# Swaps in a nanobody against an Fe-S cluster protector protein

The target was the Fe-S cluster protector protein from a Chloroflexota bacterium.

Target sequence: MGGGVRSEGPAVSVCSPAASDMSSIVCVRCGRIAEPMSEPPTGGPLGRQVQASVCPDCWAEWREVSGRVIAHYGLNMGNPDHRHQLRELMKEFLNLASGHQDQAGQ

Starting nanobody, numbered sequentially along the chain: QVQLQESGGGLVQAGGSLRLSCAVSGSSVRNINMDWYRQAPGKQRELVASLTTGGSTNYADSVKGRFTITRDNAKNTVYLQMNSLKPEDTAVYYCHAYITFRIGPSVKIDYWGQGTQVTVSS

Predicted complex (target, then binder):
């Protein structure tokens, strides 16, 4: 009967404050403690960086702002220079490091 | 989507006070610059008060000392306290929010509320 170590029970019911035991982040943009997005919101290393650092609310705000930037300035997402520009604006908006500090974790 | 909803307007006697509210959804007021504008009948819209993300305020000369802009991060709301109101303060008051970027071309993204009427009677 080696089951005695489970006196903690299911983590959810034993501690009742399940949210306090869940993985959370301090959003680099707004400073609030939040649960991270369940999936990287965009592709590649940048998407993983955003997932790890930015709360869902600030990401949702960027989605709205980016649509307005694209429409207002006539950006063409088929143009690599325009895509690069939008990524740099995203990093500034979300308070992520600019191109010298992309998520480079090996 | 960022949306701004003004409230608190109405009819008030000269010398009275009102507090306008601008409820913000789709963004955190701590991260955006907030202004109040007003437009009187037959006049151009004018800046009344501003509050930057860094907490700096600025006021039109015509309202300085009488109006105060504040931010409540918990309620995600910006206020305009208007004291010692005069008939010339009669206008539609608009909440305005904007985001600026430092990198690349000067880019400004802004949002407007629909306005709330303030009428100051003699």
């Amino acid at each position: 009967m080696g089951g005695g170590v489970r006196s903690e029970g299911p983590a959810v019911s034993v501690c009742s404050p399940a949210a306090s035991d869940m993985s959370s982040i301090v959003c680099v943009r707004c400073g609030r403690i939040a649960e991270p997005m369940s999936e990287p919101p965009t592709g590649g290393p940048l998407g993983r960086q955003v997932q790890a650092s930015v709360c869902p609310d600030c990401w949702a705000e960027w989605r709205e702002v980016s649509g307005r930037v694209i429409a207002h300035y006539g950006l063409n997402m088929g143009n690599p220079d325009h895509r690069h520009q939008l990524r740099e604006l995203m990093k500034e908006f979300l308070n992520l490091a600019s191109g010298h500090q992309d998520q480079a974790g090996q | 989507q960022v949306q701004l909803q003004e409230s608190g307007g109405g009819l008030v006697q000269a010398g009275g006070s009102l507090r306008l509210s601008c409820a913000v959804s789709g963004s955190s007021v701590r991260n955006i610059n907030m202004d109040w504008y007003r437009q009187a009948p037959g006049k151009q819209r004018e800046l009344v008060a501003s509050l930057t993300t860094g907490g700096s305020t600025n006021y039109a000369d015509s309202v300085k000392g009488r109006f105060t802009i504040t931010r409540d991060n918990a309620k995600n709301t910006v206020y305009l306290q208007m004291n010692s109101l005069k008939p010339e303060d009669t206008a539609v008051y608009y909440c305005h929010a904007y985001i600026t970027f430092r990198i690349g071309p000067s880019v400004k993204i802004d949002y407007w509320g629909q306005g709330t009427q303030v009428t100051v009677s003699s």

All structures and effects on binding were computed, not measured.

1. The binder was changed by F101I/P105R, in CDR3. F101 had rested against target W62, V65, L89, E92 and F93, while P105 had grazed target Q85. Predicted binding was severely impaired. No reliable pose emerged, so the loss of the aromatic ring was only a possible cause.

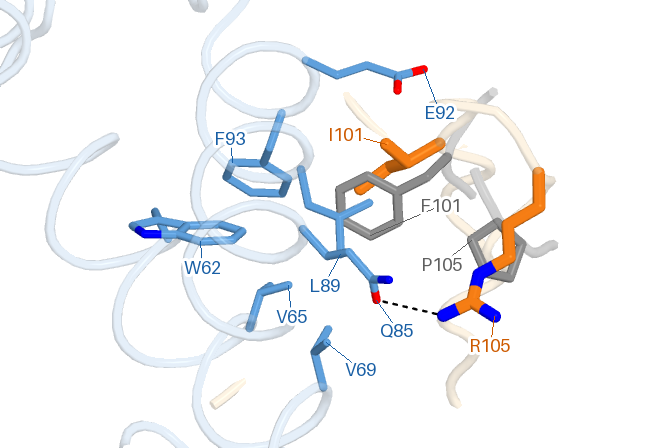
F101I/P105R near target W62, V65, Q85, L89 and F93, with old side chains gray, new ones orange and target residues blue. Here and below, any dashes link polar atoms that lie close in one sampled model; the text follows the consensus of the predictions, so the two can differ.

2. In S28T/I103Y, CDR1's S28 had skimmed target E61, and CDR3's I103 had met target E92 through packing and a backbone hydrogen bond. Predicted affinity went up, making this the running best. T28 touched target C30, while Y103 kept the backbone bond, hydrogen-bonded to target H84 and lay along Q85, E88 and L89. Tyrosine's ring and hydroxyl plausibly suited that helix, though neither swap was tested alone.

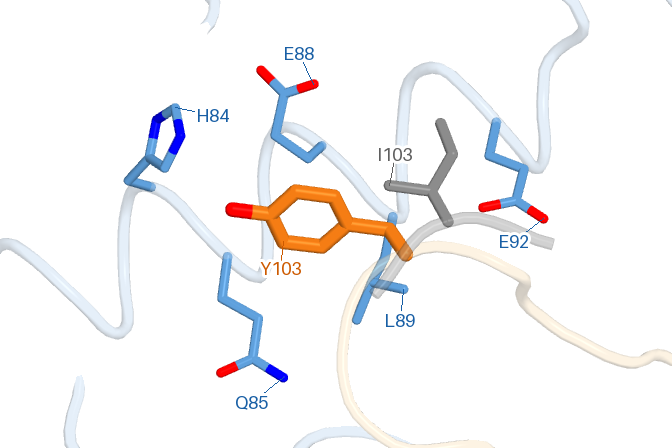
I103Y with target H84, Q85, E88, L89 and E92.

3. Consider R102K/K108E, in CDR3. R102 had formed a salt bridge and a backbone hydrogen bond with target E92, whereas K108 had no lasting partner. Relative to the running best, predicted affinity was lowered. The pose was too uncertain for contacts to explain why.

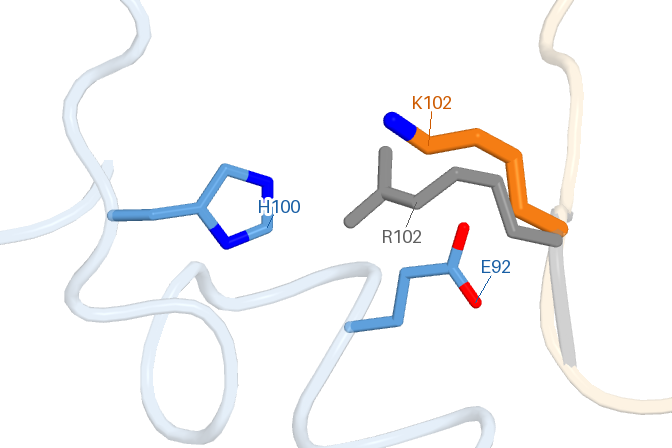
R102K with target E92 and H100.

4. G26F/V29F/R102K paired two CDR1 swaps with the same replacement of the salt-bridging arginine. G26 had brushed target E61, and V29 had made no steady contact. The predicted effect was strongly favorable, and all three swaps were carried forward. F26 leaned on target E61, which also gained a backbone hydrogen bond from binder S27. F29 stayed off the target, and K102 kept only the backbone bond. A better-seated CDR1 may have outweighed the lost salt bridge and some lost contacts at binder R30 and N31.

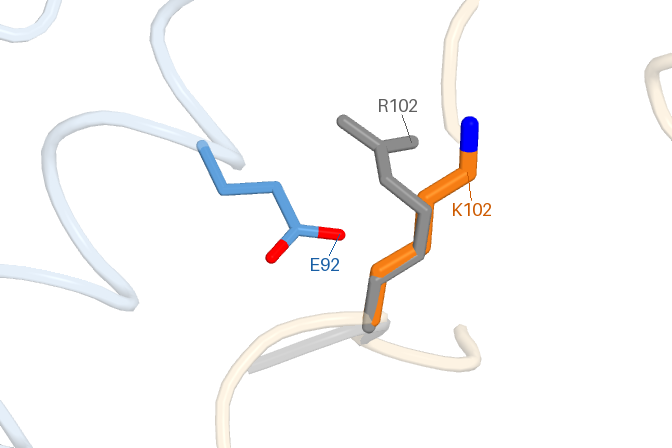
R102K with target E92.

5. The binder was changed by I99T, at a CDR3 residue nestled against target V65 and F93. A large impairment of predicted binding followed. T99 held no steady contact, and binder S106 lost its backbone bond to target Y73. Threonine was probably too small and polar for this hydrophobic patch.

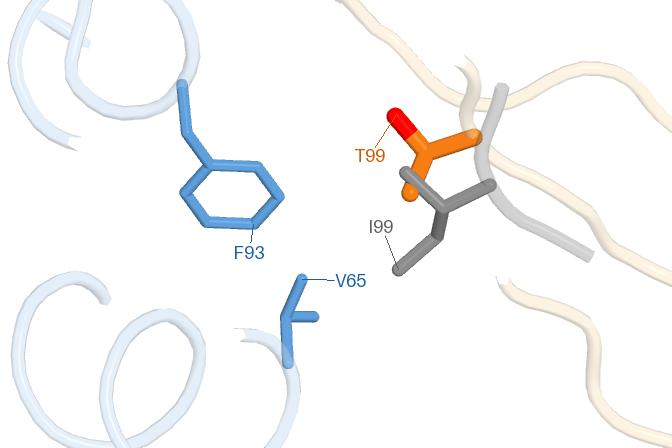
I99T with target V65 and F93.

6. In the CDR3 mutant I99F/P105L/D110V, I99 had touched target V65 and F93, P105 had grazed Q85, and D110 had a backbone bond to R68. Predicted affinity went down sharply. F99 and V110 kept those contacts and L105 reached target L89, but binder R30 and N31 lost hydrogen bonds. Extra bulk may have displaced CDR1, though no single swap could be blamed.

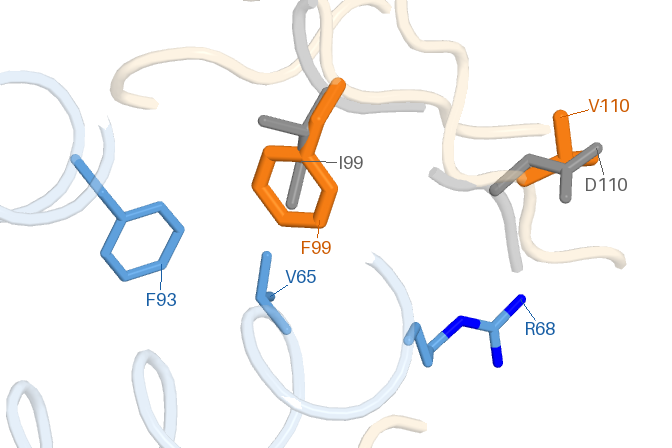
I99F/D110V with target V65, R68 and F93.

7. Consider V107F/Y111I, in CDR3. V107 had lain against target Y73 and made a backbone bond to it, while Y111 had covered target E64 and R68. Predicted affinity was neither clearly raised nor lowered, so the running best stood. F107 spanned target V69, Y73 and L89, but I111 scarcely reached R68, and binder F101 and Y103 lost contacts. Gains and losses perhaps cancelled.

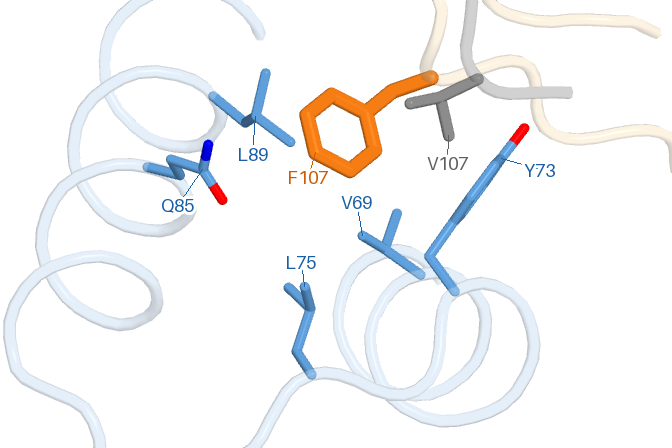
V107F with target V69, Y73 and L89.

8. S27G/F101H/D110I altered both loops. S27 had hydrogen-bonded to target R32 and E61, F101 had occupied the patch around W62 and L89, and D110 had its backbone bond to R68. The predicted effect was highly detrimental. The binder adopted a different pose, with G27 and H101 disengaged and I110 against target R29. Putting polar histidine at a hydrophobic site may have contributed.

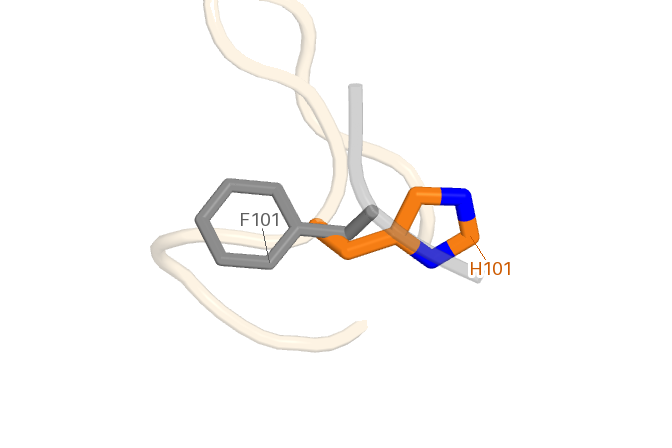
F101H, with the old binder laid onto the new pose and no target residue close enough to draw.

9. The binder was changed by S27R, replacing the CDR1 serine bonded to target R32 and E61. Essentially no net effect was predicted, and the swap was not kept. R27 made backbone bonds to both, touched target C58 and formed a salt bridge with D57. Repulsion from the nearby positive charge of target R32 may have offset the gains.

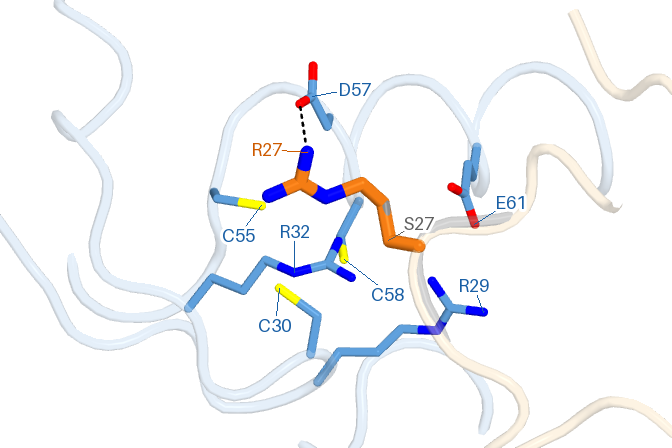
S27R with target R32, D57, C58 and E61.

10. G104L replaced a CDR3 glycine that had no stable target contact. Predicted affinity went up, and this mutant became the running best. L104 only brushed target Q85 and L89, while binder Y111 gained a hydrogen bond to target E64 and binder F101 left target V65. So light a touch suggested an indirect benefit, perhaps through loop shape.

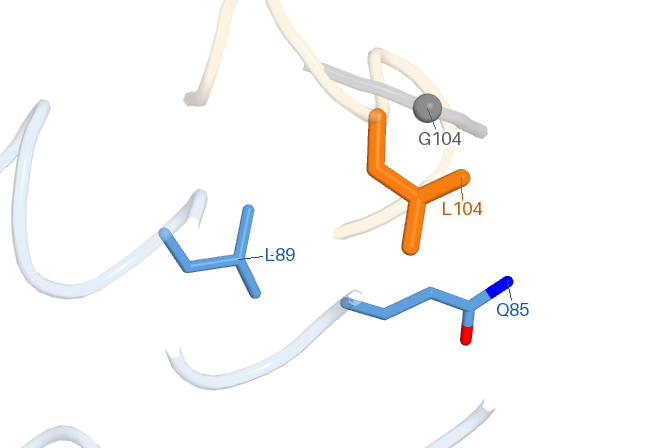
G104L with target Q85 and L89.

11. Consider F26Y/F101I/I109R. F26 had rested on target E61, F101 on W62, L89 and E92, and CDR3's I109 on R68 and V69. Predicted affinity was greatly lowered relative to the running best. Without a dependable pose, the missing ring at 101 and a new positive charge near target R68 were only suspects.

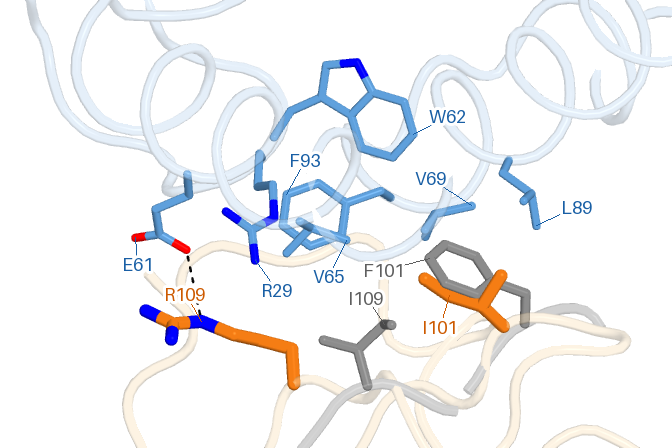
F101I/I109R with target W62, V65, V69, L89 and F93.

12. In K102Q/L104G, K102 had held a backbone bond to target E92, and L104 had lightly touched Q85 and L89. The predicted effect was detrimental. Q102 kept the bond, while binder Y111 lost its hydrogen bond to target E64 and binder F101 regained target V65. This mirrored mutant 10, suggesting that the restored glycine was responsible.

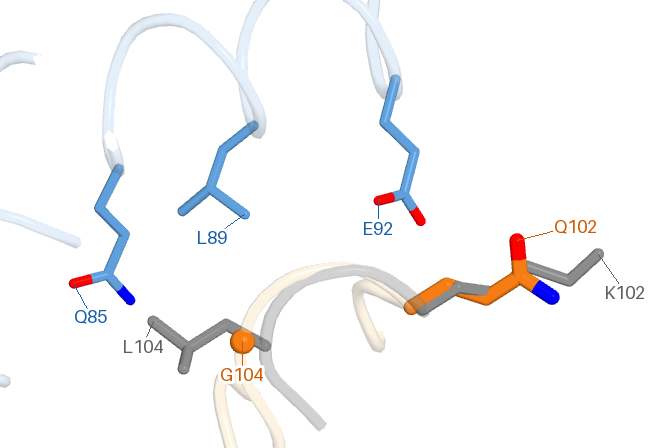
K102Q/L104G with target Q85, L89 and E92.

13. The binder was changed by N31G/S106A. CDR1's N31 had hydrogen-bonded to target R29 and the backbone of F93, and CDR3's S106 had a backbone bond to target Y73. Predicted binding was about the same, and neither swap was kept. G31 lost its contacts, A106 retained the bond, and binder L104 settled against target Q85 and L89, possibly compensating.

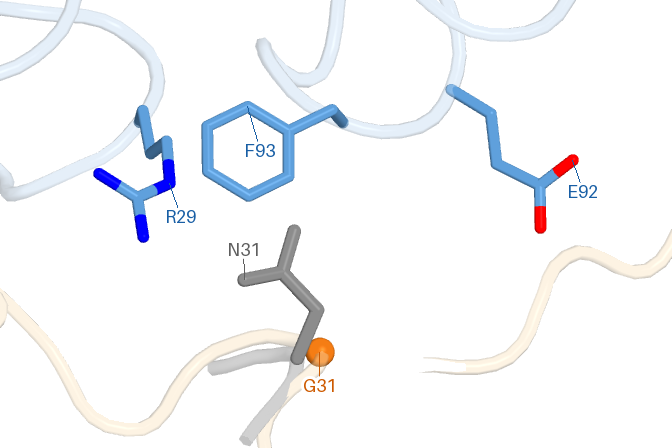
N31G with target R29, E92 and F93.

14. In S27K/N31Y/D110E, S27 had bonded to target R32 and E61, N31 to R29 and F93, and D110 to R68. Predicted affinity went down. K27 formed a salt bridge with target D57, Y31 engaged R29 but not F93, and E110 kept the backbone bond. Binder I99 and R30 slipped off target F93 and N95, respectively, so looser packing there may have outweighed the new bridge.

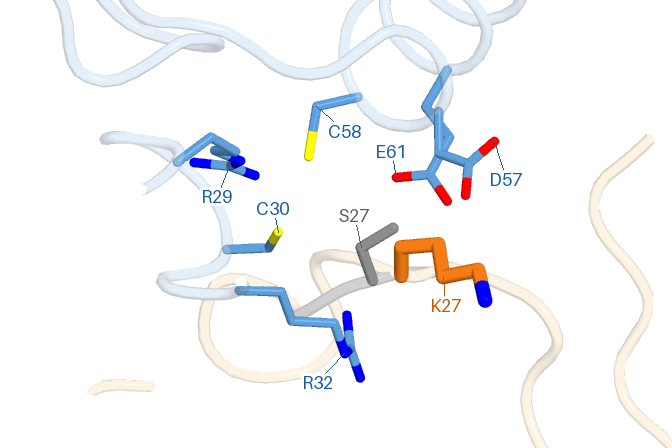
S27K with target R32, D57 and E61.

15. Consider L104Q, at the leucine that had skimmed target Q85 and L89. Predicted affinity was lowered steeply. Q104 touched both and hydrogen-bonded to Q85, but binder F101 lost target W62, and binder Y103 lost target Q85 and E88. The new bonds apparently came at the expense of more valuable aromatic packing.

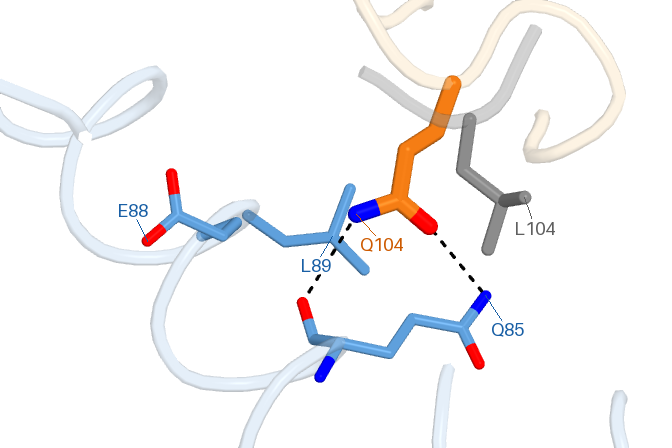
L104Q with target Q85, E88 and L89.

16. F101Y added a hydroxyl to the ring lying against target W62, L89 and E92. The predicted effect was strongly detrimental. Y101 touched target L89, E92 and F93 but not W62, and binder S27, I99 and Y111 also lost contacts. The hydrophobic site probably could not accommodate the hydroxyl without shifting the binder.

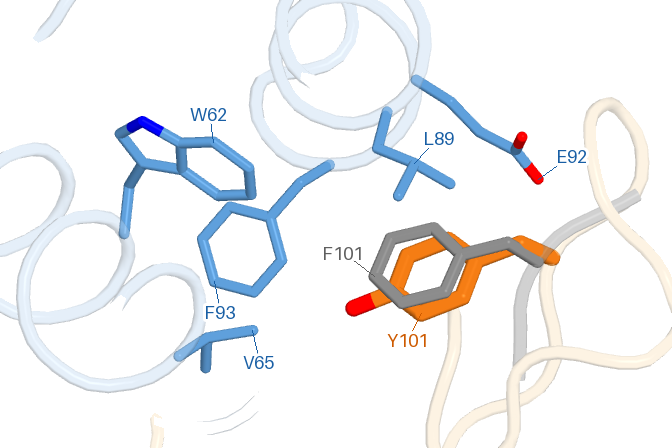
F101Y with target W62, V65, L89, E92 and F93.

The overall best was mutant 10, carrying G26F/S28T/V29F/R102K/I103Y/G104L. Its interface was modelled with confidence, and its predicted binding was far better than that of the starting design.

Final sequence: QVQLQESGGGLVQAGGSLRLSCAVSFSTFRNINMDWYRQAPGKQRELVASLTTGGSTNYADSVKGRFTITRDNAKNTVYLQMNSLKPEDTAVYYCHAYITFKYLPSVKIDYWGQGTQVTVSS

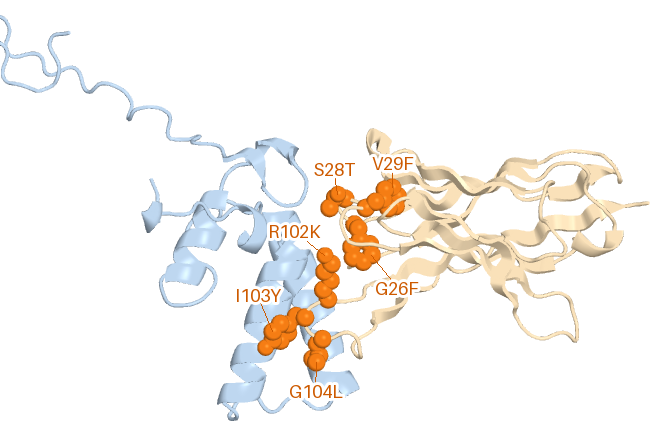
The whole final complex, with the target pale blue, the binder pale orange and side chains that differ from the start as orange spheres.

The predictions favored a CDR3 that laid hydrophobic side chains along the target's helices: isoleucine at 99 against target V65 and F93, and phenylalanine at 101 against target W62 and L89. Leucine at 104 beat both glycine and glutamine. Tyrosine at 103, reaching target H84, was favored too, as were CDR1's F26 against target E61 and T28 against target R29 and C30, although each arrived with other swaps. Binder V107, I109 and Y111 covered target E64, R68, V69 and Y73, supported by backbone bonds from binder positions 102, 106 and 110 that could survive side-chain changes.

Above all, the predictions argued against more polar side chains at binder positions 99, 101 and 104. Positive residues at 27 reached target D57 without an evident benefit, and new hydrogen bonds or salt bridges did not appear worth any disturbance to the central packing.